The target is a SnoaL-like domain-containing protein, with this sequence: MCQATHDLSAIFDEHVADEFVAKDVAATMATMVAEPNVNHVPTMMGGVGGAALTEFYTNYFIGHWPEDTTISPVCRTVGADRVVDEMIMSFTHDIPMPAFLPNVAPTGRPVMLPVVVVMGIEGGKVAYERIYWDQASLLAQIGLLDDTELPITGAVQARKVLDQDLPANTLLSKPHTADE

The starting binder is a nanobody: DVQLVESGGGLVQPGGSLRLSCAASGRTLSFDTPGWFRQAPGKAREFVVAIDGFGRIEDAVSLEGRFTISRDNAKNTVYLQINSLRPEDTAVYYCASSDAWLVLNLSGENLYDYWGQGTLVTVSS

Computed backbone of the complex, before any changes:
Amino acid sequence: MCQATHDLSAIFDEHVADEFVAKDVAATMATMVAEPNVNHVPTMMGGVGGAALTEFYTNYFIGHWPEDTTISPVCRTVGADRVVDEMIMSFTHDIPMPAFLPNVAPTGRPVMLPVVVVMGIEGGKVAYERIYWDQASLLAQIGLLDDTELPITGAVQARKVLDQDLPANTLLSKPHTADE
Amino acid sequence: DVQLVESGGGLVQPGGSLRLSCAASGRTLSFDTPGWFRQAPGKAREFVVAIDGFGRIEDAVSLEGRFTISRDNAKNTVYLQINSLRPEDTAVYYCASSDAWLVLNLSGENLYDYWGQGTLVTVSS
């Protein structure tokens, strides 16, 4: 019999709301299987299992987002047992953010960043999450990566996601410093 | 082009009730974060109430729950129900909306992308 369940989109939304709106570790964990797996791919922040993730959400994630943080939808794809959600996150880097920027002091810089979340769902509960973004763009936007001679875009990559008519291929005009 | 148009303001007596409407055009509000702000004469604009893309409502604690937001997605309209009106509720009431599905600080005016022109509510003495 086909699993007829799931409003997978609603499960995704409840999990995100518990993390960011309710800011409630127990409620967040209650949306998940007993031994979930969360990975913020560029930083490897997260955990495997209920105890590790309870510690991660408590100490490094919930409550560690700037007050001006927004998440704007771009596109969501719902499969048989997973949700892929494409979004734009915006914030001013004015507090420590261990999930995205572990061990980095606040820089005061604005950030606009495309983020993709892949969330696997088993039996109506979140089983795993993988969170992807461009860490080079993030580090360049906050001034920690000098992108003068590197093929890196900053906040404009997020704007290009929202407005397909922005110029493409602009990095081809960017000089590469010759070797010494 | 996005527009928010408030209506329903006017003169009311203390203890009365009033319902304001905010009709949106140029954008569907169903996944946005609409809210209400107000500005009394000579004062800074202040947060009243908002409803996020999850349907969760947050209101200003100082208003003691007298202000209730709702939305009708079929009409692309957001409402503010104001009960037990007092003279200090006299203000211009603004509808605002953020494109964001989630806004962490609902009282942060700078996080709202679109604003109406406002509608005046006057509570007589």
């Amino acid at each position: 019999m086909c699993q007829a369940t799931h409003d997978l989109s609603a499960i995704f939304d409840e999990h995100v709301a518990d993390e960011f709106v309710a800011k409630d570790v127990a409620a967040t964990m209650a949306t998940m299987v007993a031994e979930p797996n969360v990975n913020h791919v560029p930083t490897m922040m997260g955990g495997v299992g209920g105890a590790a993730l309870t510690e991660f959400y408590t100490n490094y994630f919930i409550g560690h987002w700037p007050e001006d943080t927004t998440i704007s939808p771009v596109c969501r794809t719902v499969g048989a047992d997973r949700v892929v959600d494409e979004m734009i996150m915006s914030f001013t880097h004015d507090i420590p953010m261990p999930a995205f920027l572990p061990n980095v002091a606040p820089t005061g810089r604005p950030v606009m960043l495309p983020v993709v979340v892949v969330m696997g769902i088993e039996g109506g509960k979140v089983a795993y999450e993988r969170i992807y973004w461009d860490q080079a763009s993030l580090l360049a936007q906050i001034g920690l990566l000098d992108d003068t001679e590197l093929p890196i875009t900053g906040a404009v990559q997020a704007r290009k996601v929202l407005d397909q008519d922005l110029p493409a291929n602009t990095l081809l005009s960017k000089p590469h410093t010759a070797d010494e | 082009d996005v527009q928010l148009v408030e209506s329903g303001g006017g003169l009311v007596q203390p203890g009365g009730s009033l319902r304001l409407s905010c009709a949106a055009s140029g954008r569907t509000l169903s996944f946005d974060t609409p809210g209400w702000f107000r500005q009394a004469p000579g004062k800074a604009r202040e947060f009243v109430v908002a409803i996020d893309g999850f349907g969760r409502i947050e209101d200003a604690v100082s208003l003691e729950g007298r202000f209730t937001i709702s939305r009708d997605n079929a009409k692309n309209t957001v409402y503010l129900q104001i009960n037990s009106l007092r003279p200090e509720d006299t203000a211009v009431y603004y509808c605002a909306s953020s494109d964001a599905w989630l806004v962490l600080n609902l009282s942060g005016e700078n996080l709202y992308d679109y604003w109406g022109q406002g509608t005046l509510v006057t509570v007589s003495s």

The site combines a helix (Asp13, Val16, Ala17, Phe20, Val21), a loop (Trp65 to Thr69) and the strand that follows it (Thr70 to Pro73). The binder's CDR3 runs along that loop and strand, making backbone hydrogen bonds to the target's Ile71, Thr69 and Glu67, while CDR2 rests on the helix. Numbering is sequential along each chain and follows no antibody scheme.

All structures and binding effects here are computed, not measured. Each candidate is built from, and compared with, the reference: the best design so far.

## Candidate 1: F54N and R56L

Carrying F54N and R56L, the binder is predicted to bind far worse than the reference. In the starting CDR2, Phe54 lies across the target's Asp13, Val16 and Ala17, and Arg56 leans on Val21. A small polar asparagine is probably a poor substitute for that ring, but the variant cannot be placed reliably, and either mutation could be responsible.

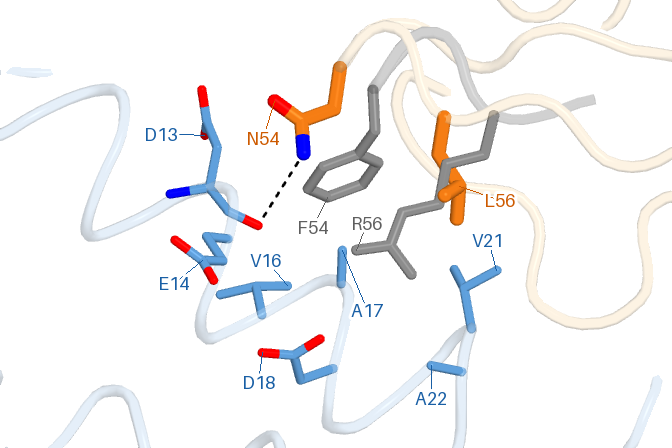
F54N and R56L near the target's Asp13, Val16, Ala17 and Val21, with old side chains gray, new ones orange and target residues blue. Throughout, dashed lines are the polar contacts of just the one model drawn; a bond that most other predictions lack is treated as absent in the text.

## Candidate 2: F54Y and A100S

For F54Y with A100S, the predicted call is far worse. Each adds a hydroxyl to a nonpolar contact, one on the target's helix and one against its Thr70. Burying a hydroxyl without a partner is costly, though no dependable model of the complex emerges to show whether that happens.

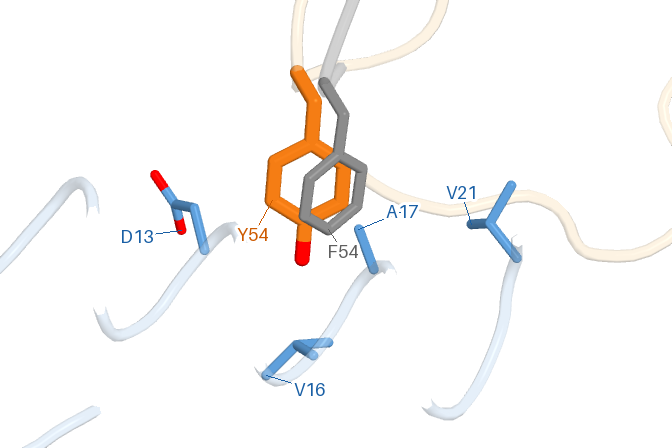
F54Y beside the target's Asp13, Val16, Ala17 and Val21.

## Candidate 3: L102W and L104P

Once L102W and L104P are made, binding is expected to fall sharply, and the binding geometry becomes uncertain. The original leucines both touch the target's Phe20 and pair by backbone with Ile71 and Thr69, respectively. Proline has no amide hydrogen to offer such pairing, and tryptophan may be too bulky.

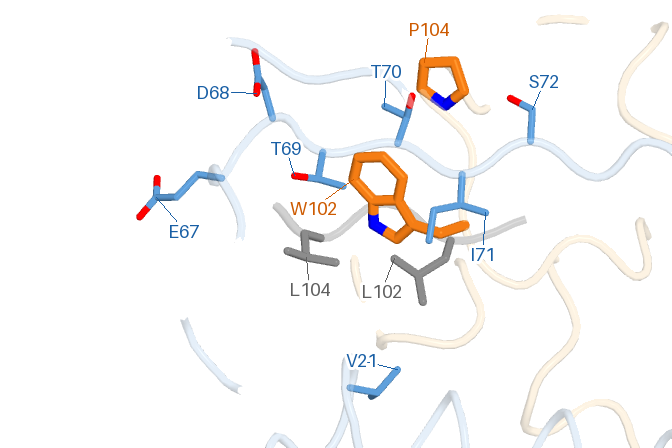
L102W and L104P beside the target's Val21 and Glu67 through Ser72.

## Candidate 4: D99M and G108L

After D99M and G108L, the binder is predicted to hold the target far more tightly, and this becomes the reference. Leu108 lies against the target's Glu67 and Asp68, where glycine made no lasting contact, and the binder's Asn105 gains a hydrogen bond to Glu67. Met99, like the aspartate, only grazes the target's Ser72 and Pro73, but shedding a negative charge may help near an acidic surface. The two contributions cannot be separated.

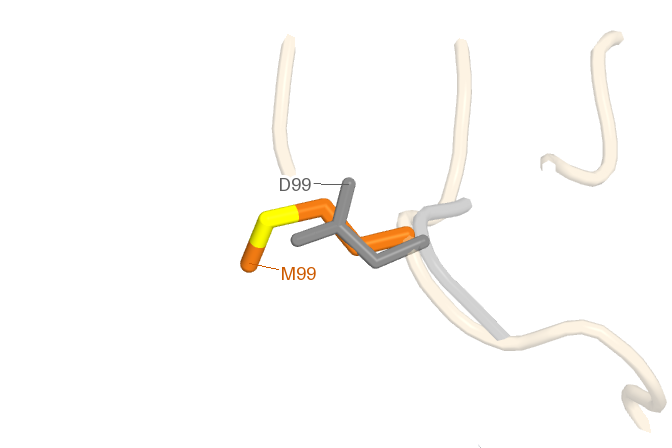
D99M, with no target residue close enough to be drawn.

## Candidate 5: F31T and W101R

The prediction is that F31T and W101R strengthen binding, and both are carried forward. Arg101 gives up tryptophan's side-chain contact with the target's Ile71, but keeps the backbone bond and the Pro73 contact and adds a salt bridge to Asp13. That may help, although the target's Arg76 puts a like charge nearby. In CDR1, Thr31 just brushes the target's Pro73, where phenylalanine had no stable contact.

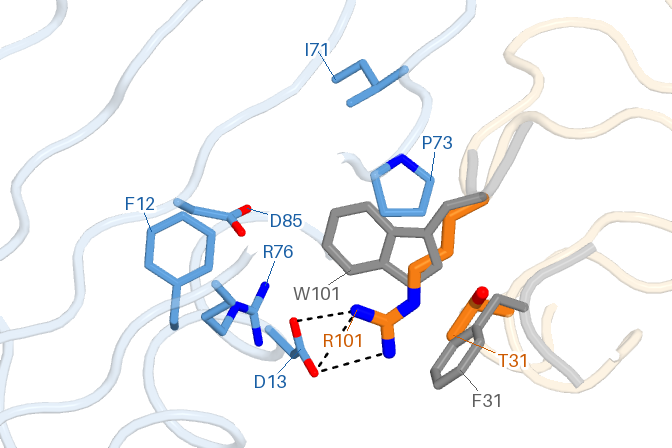
W101R and F31T near the target's Asp13, Ile71, Pro73 and Arg76.

## Candidate 6: L102V and V103S

With L102V and V103S, modelled binding appears diminished. Val102 no longer reaches the target's Phe20, Ser103 only skims the Thr70 that valine sat against, and the binder's Leu111 loses Asp68. Thinner nonpolar packing along the strand is a plausible cause.

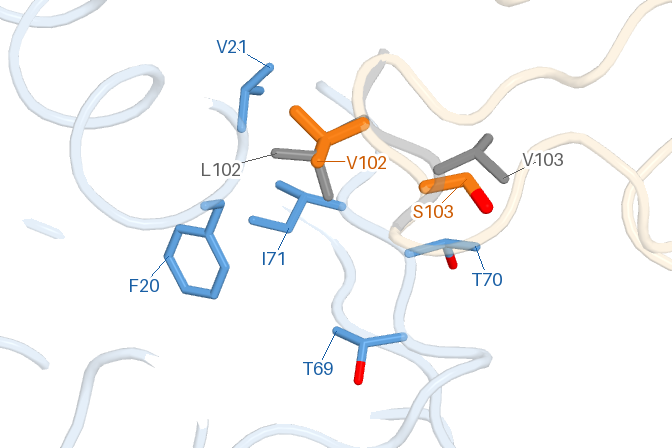
L102V and V103S beside the target's Phe20, Val21, Thr70 and Ile71.

## Candidate 7: L104V and L108E

Carrying L104V and L108E, the binder is predicted to be severely impaired. In the reference, Leu104 nestles among the target's Phe20, Lys23, Trp65, Glu67 and Thr69; valine keeps only Thr69, backbone bond included, and seems too short for the hollow. Glu108 loses touch with the target's Glu67 and Asp68, which may repel it.

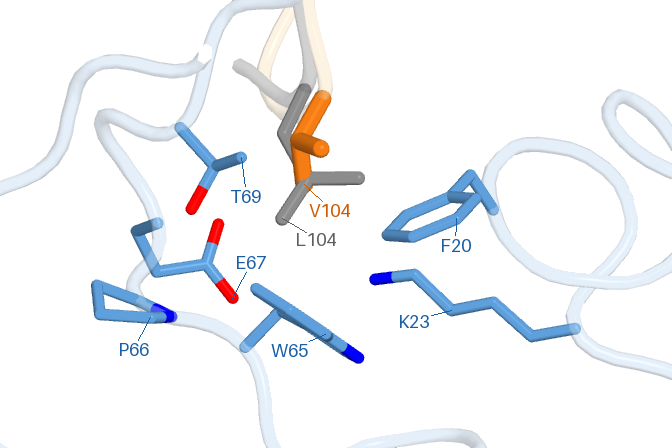
L104V among the target's Phe20, Lys23, Trp65, Glu67 and Thr69.

## Candidate 8: L102P and N105G

For L102P with N105G, the computed call is far worse, with no trustworthy placement on the target. Proline would probably disrupt backbone pairing with the target's Ile71, while glycine removes the side chain that met Glu67 and makes CDR3 more flexible.

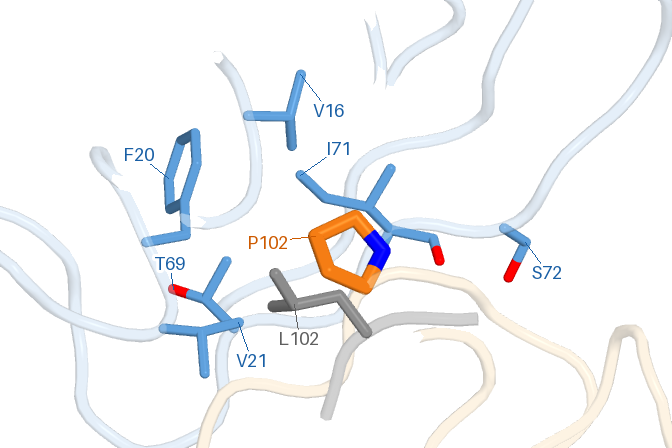
L102P, laid onto the earlier design's pose, near the target's Phe20, Val21 and Ile71.

## Candidate 9: L102V and L108Y

Once L102V and L108Y are introduced, binding is expected to stay about level, so the reference stands. Val102 retains the target's Ile71 but loses Phe20 and Val21, and the binder's Phe54 picks up Val21. Tyr108 covers the target's Glu67 and Asp68 as leucine did. Valine is thus tolerable here, which points toward V103S in candidate 6, unless tyrosine is compensating.

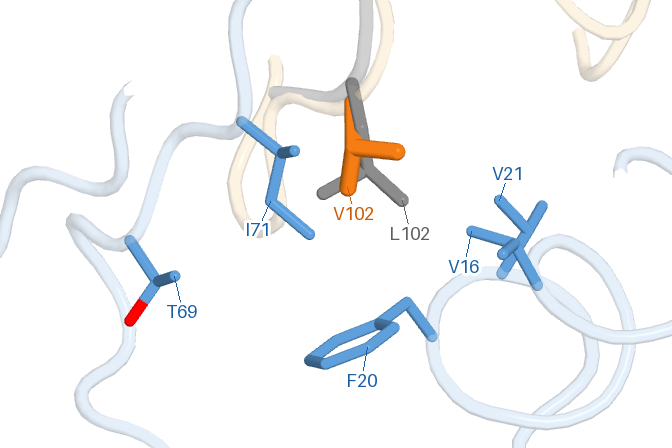
L102V near the target's Phe20, Val21 and Ile71.

## Candidate 10: F54R and A100I

After F54R and A100I, the predicted grip is far looser, and the binder finds no convincing position. Arginine brings charge to the largely nonpolar patch around the target's Val16 and Ala17, and isoleucine may crowd Thr70. Either could explain the loss.

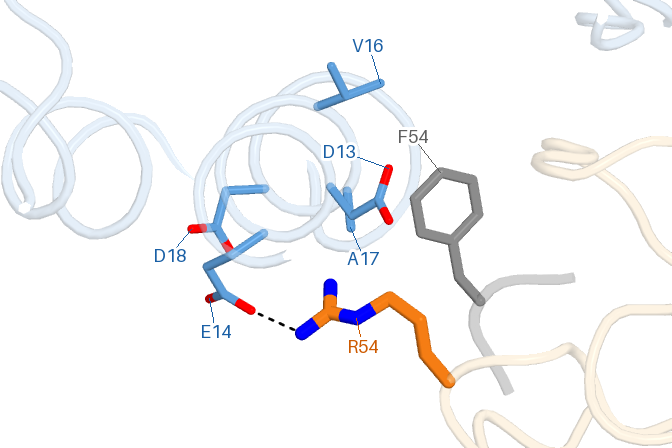
F54R beside the target's Asp13, Val16 and Ala17.

## Candidate 11: L102T and N105Q

The prediction is that L102T and N105Q greatly weaken binding. Thr102 still touches the target's Val21 and Ile71 but loses Phe20 and the backbone bond to Ile71. The longer Gln105 hardly meets the target's Glu67, and asparagine's hydrogen bonds there are gone. I suspect the loosened backbone pairing matters most, since candidate 9 managed without that Phe20 contact.

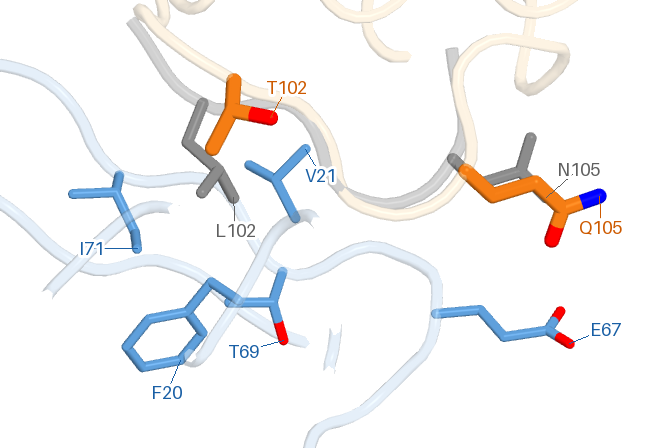
L102T and N105Q beside the target's Phe20, Val21, Glu67 and Ile71.

## Candidate 12: D52W and L108G

With D52W and L108G, modelled binding appears essentially unaffected, and neither is kept. Gly108 gives up the target's Glu67 and Asp68, while Trp52 settles against Val21, which aspartate scarcely reached. The binder's Phe54 trades Val16 for Val21, and its Arg56 trades Val21 for Ala17. Gains may offset losses, or Leu108 may matter less than its contacts suggest.

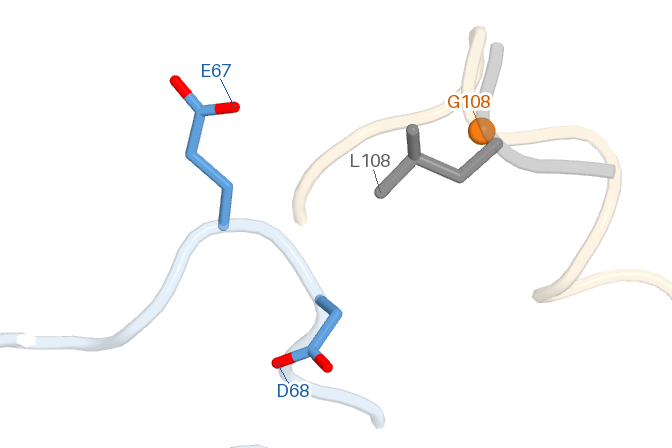
L108G beside the target's Glu67 and Asp68.

## Candidate 13: T31A and A100T

Carrying T31A and A100T, the binder is predicted to bind far worse. Ala31 grazes the target's Pro73 as threonine did, and Thr100 keeps Thr70 and adds Ser72. These contacts do not explain the drop, though every enlargement of the binder's Ala100 has accompanied a large predicted loss, suggesting limited room.

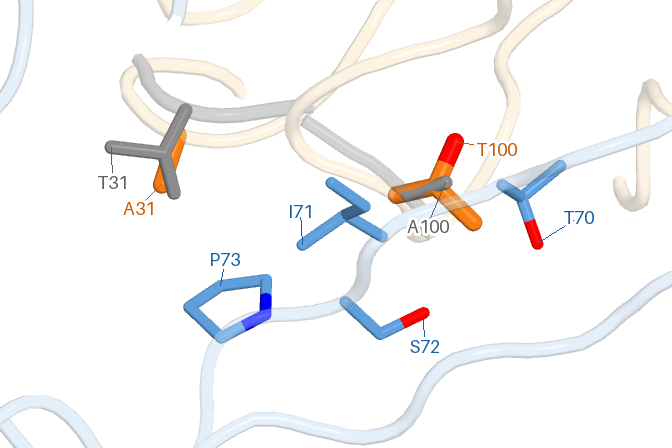
A100T and T31A near the target's Thr70, Ser72 and Pro73.

## Candidate 14: L102A and L111R

For L102A with L111R, the predicted call is far worse. Ala102 holds the target's Ile71 but loses Phe20 and Val21, and the binder's Leu104 slips off Trp65. Arg111 keeps leucine's contacts with the target's Asp68 and Thr70 and adds a salt bridge to Asp68. That ion pair apparently cannot make up for the weaker nonpolar packing.

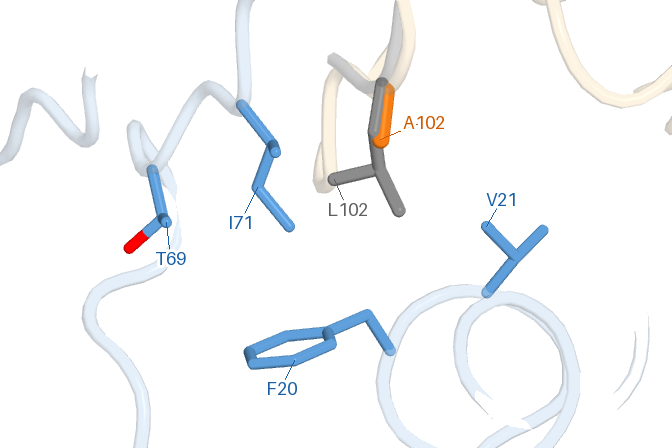
L102A near the target's Phe20, Val21 and Ile71.

## Candidate 15: R101E and V103I

Once R101E and V103I are made, binding is expected to stay about level, and the reference is retained. Glu101 loses the salt bridge to the target's Asp13 but also the like-charge encounter with Arg76, and the two may cancel. Its backbone bond to Ile71 and contact with Pro73 persist. Ile103 rests on the target's Thr70 as valine did.

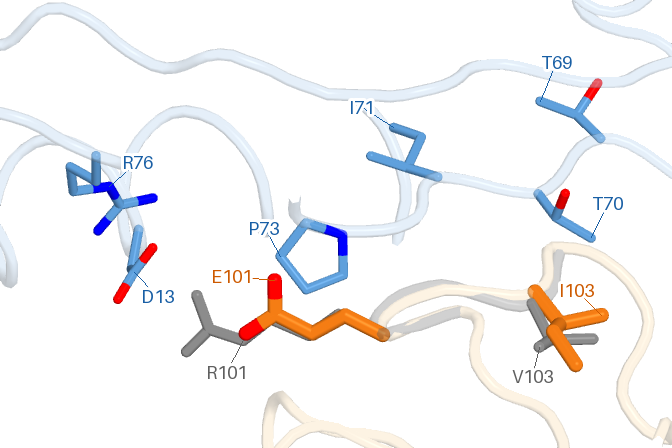
R101E and V103I near the target's Asp13, Thr70, Ile71, Pro73 and Arg76.

## Candidate 16: R56E and L108P

After R56E and L108P, the binder is predicted to hold on far more loosely. Glu56 still touches the target's Val21, but brings negative charge toward an already acidic helix. Pro108 leaves the target's Glu67 and Asp68, and the binder's Leu104 loses Trp65. Since glycine at 108 was tolerated in candidate 12, charge reversal or loop distortion seems likelier than the missing leucine alone.

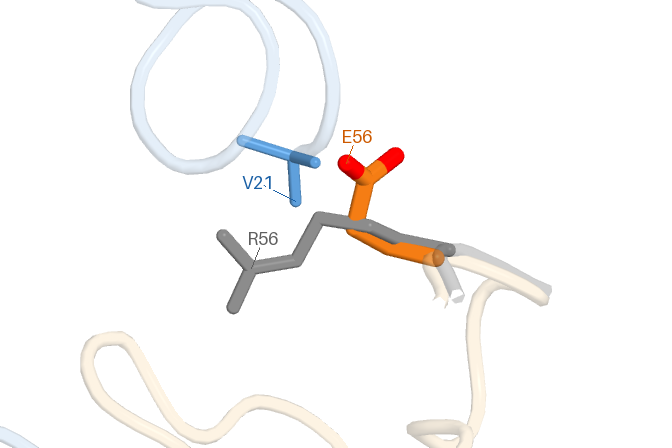
R56E beside the target's Val21.

## Candidate 17: T33S and R56K

The prediction is that T33S and R56K strengthen binding, making this the reference. Lys56 preserves both the positive charge and the contact with the target's Val21, which the binder's Phe54 now also reaches. Neither threonine nor serine at 33 engages the target steadily. CDR2 may simply seat better, but the contacts offer only a partial explanation.

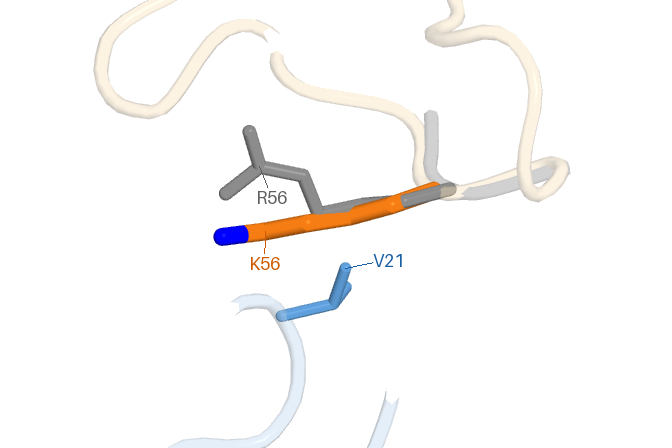
R56K beside the target's Val21.

## Candidate 18: R101F and L104Y

With R101F and L104Y, modelled binding appears greatly diminished. Phe101 keeps the backbone bond to the target's Ile71 and the Pro73 contact, but loses the Asp13 salt bridge, a loss that candidate 15 tolerated. Tyr104 meets the same target residues as leucine. The contacts leave the drop unexplained, though the larger ring may strain the hollow.

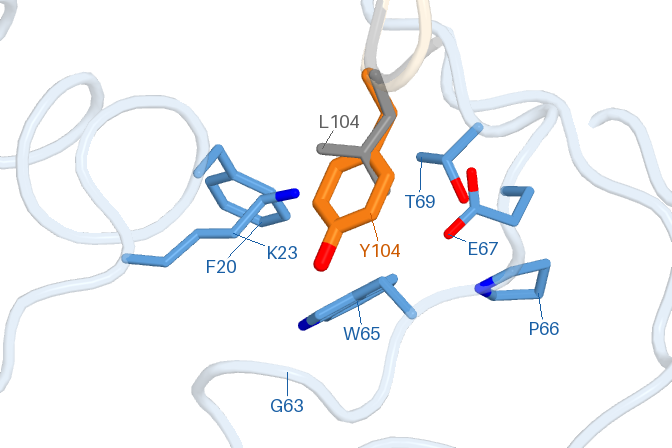
L104Y among the target's Phe20, Lys23, Trp65, Glu67 and Thr69.

## What this target wants

The best design is candidate 17, which carries F31T, T33S, R56K, D99M, W101R and G108L. Its interface is modelled with confidence, and it is predicted to bind far better than the start.

Its sequence is: DVQLVESGGGLVQPGGSLRLSCAASGRTLSTDSPGWFRQAPGKAREFVVAIDGFGKIEDAVSLEGRFTISRDNAKNTVYLQINSLRPEDTAVYYCASSMARLVLNLSLENLYDYWGQGTLVTVSS

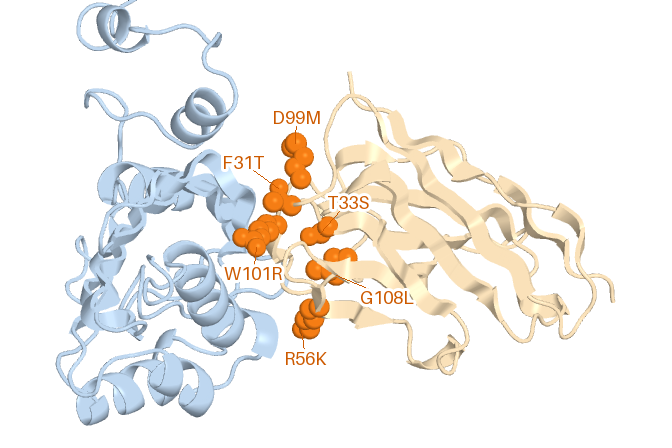
The final complex, with the target pale blue, the binder pale orange and side chains that differ from the start as orange spheres.

Because mutations came in pairs, the preferences at single positions are inferences. The predictions favor a CDR3 whose residues 101, 102, 104 and 105 pair by backbone with the target's Ile71, Thr69 and Glu67. Along that stretch they favor a small alanine at 100, leucine or possibly valine at 102, valine or isoleucine at 103, leucine in the hollow at 104, and asparagine at 105. Arginine is retained at 101, although its salt bridge looks dispensable. Nearby, they favor methionine at 99, leucine or tyrosine at 108, and leucine at 111. Against the target's helix, they favor the binder's Phe54 and a positive residue at 56, with lysine in the best design.

The changes to avoid, on these predictions, are proline in the contacting part of CDR3, polar replacements at 54, 102 or 103, larger residues at 100, a shorter or bulkier one at 104, and acidic residues at 56 or 108.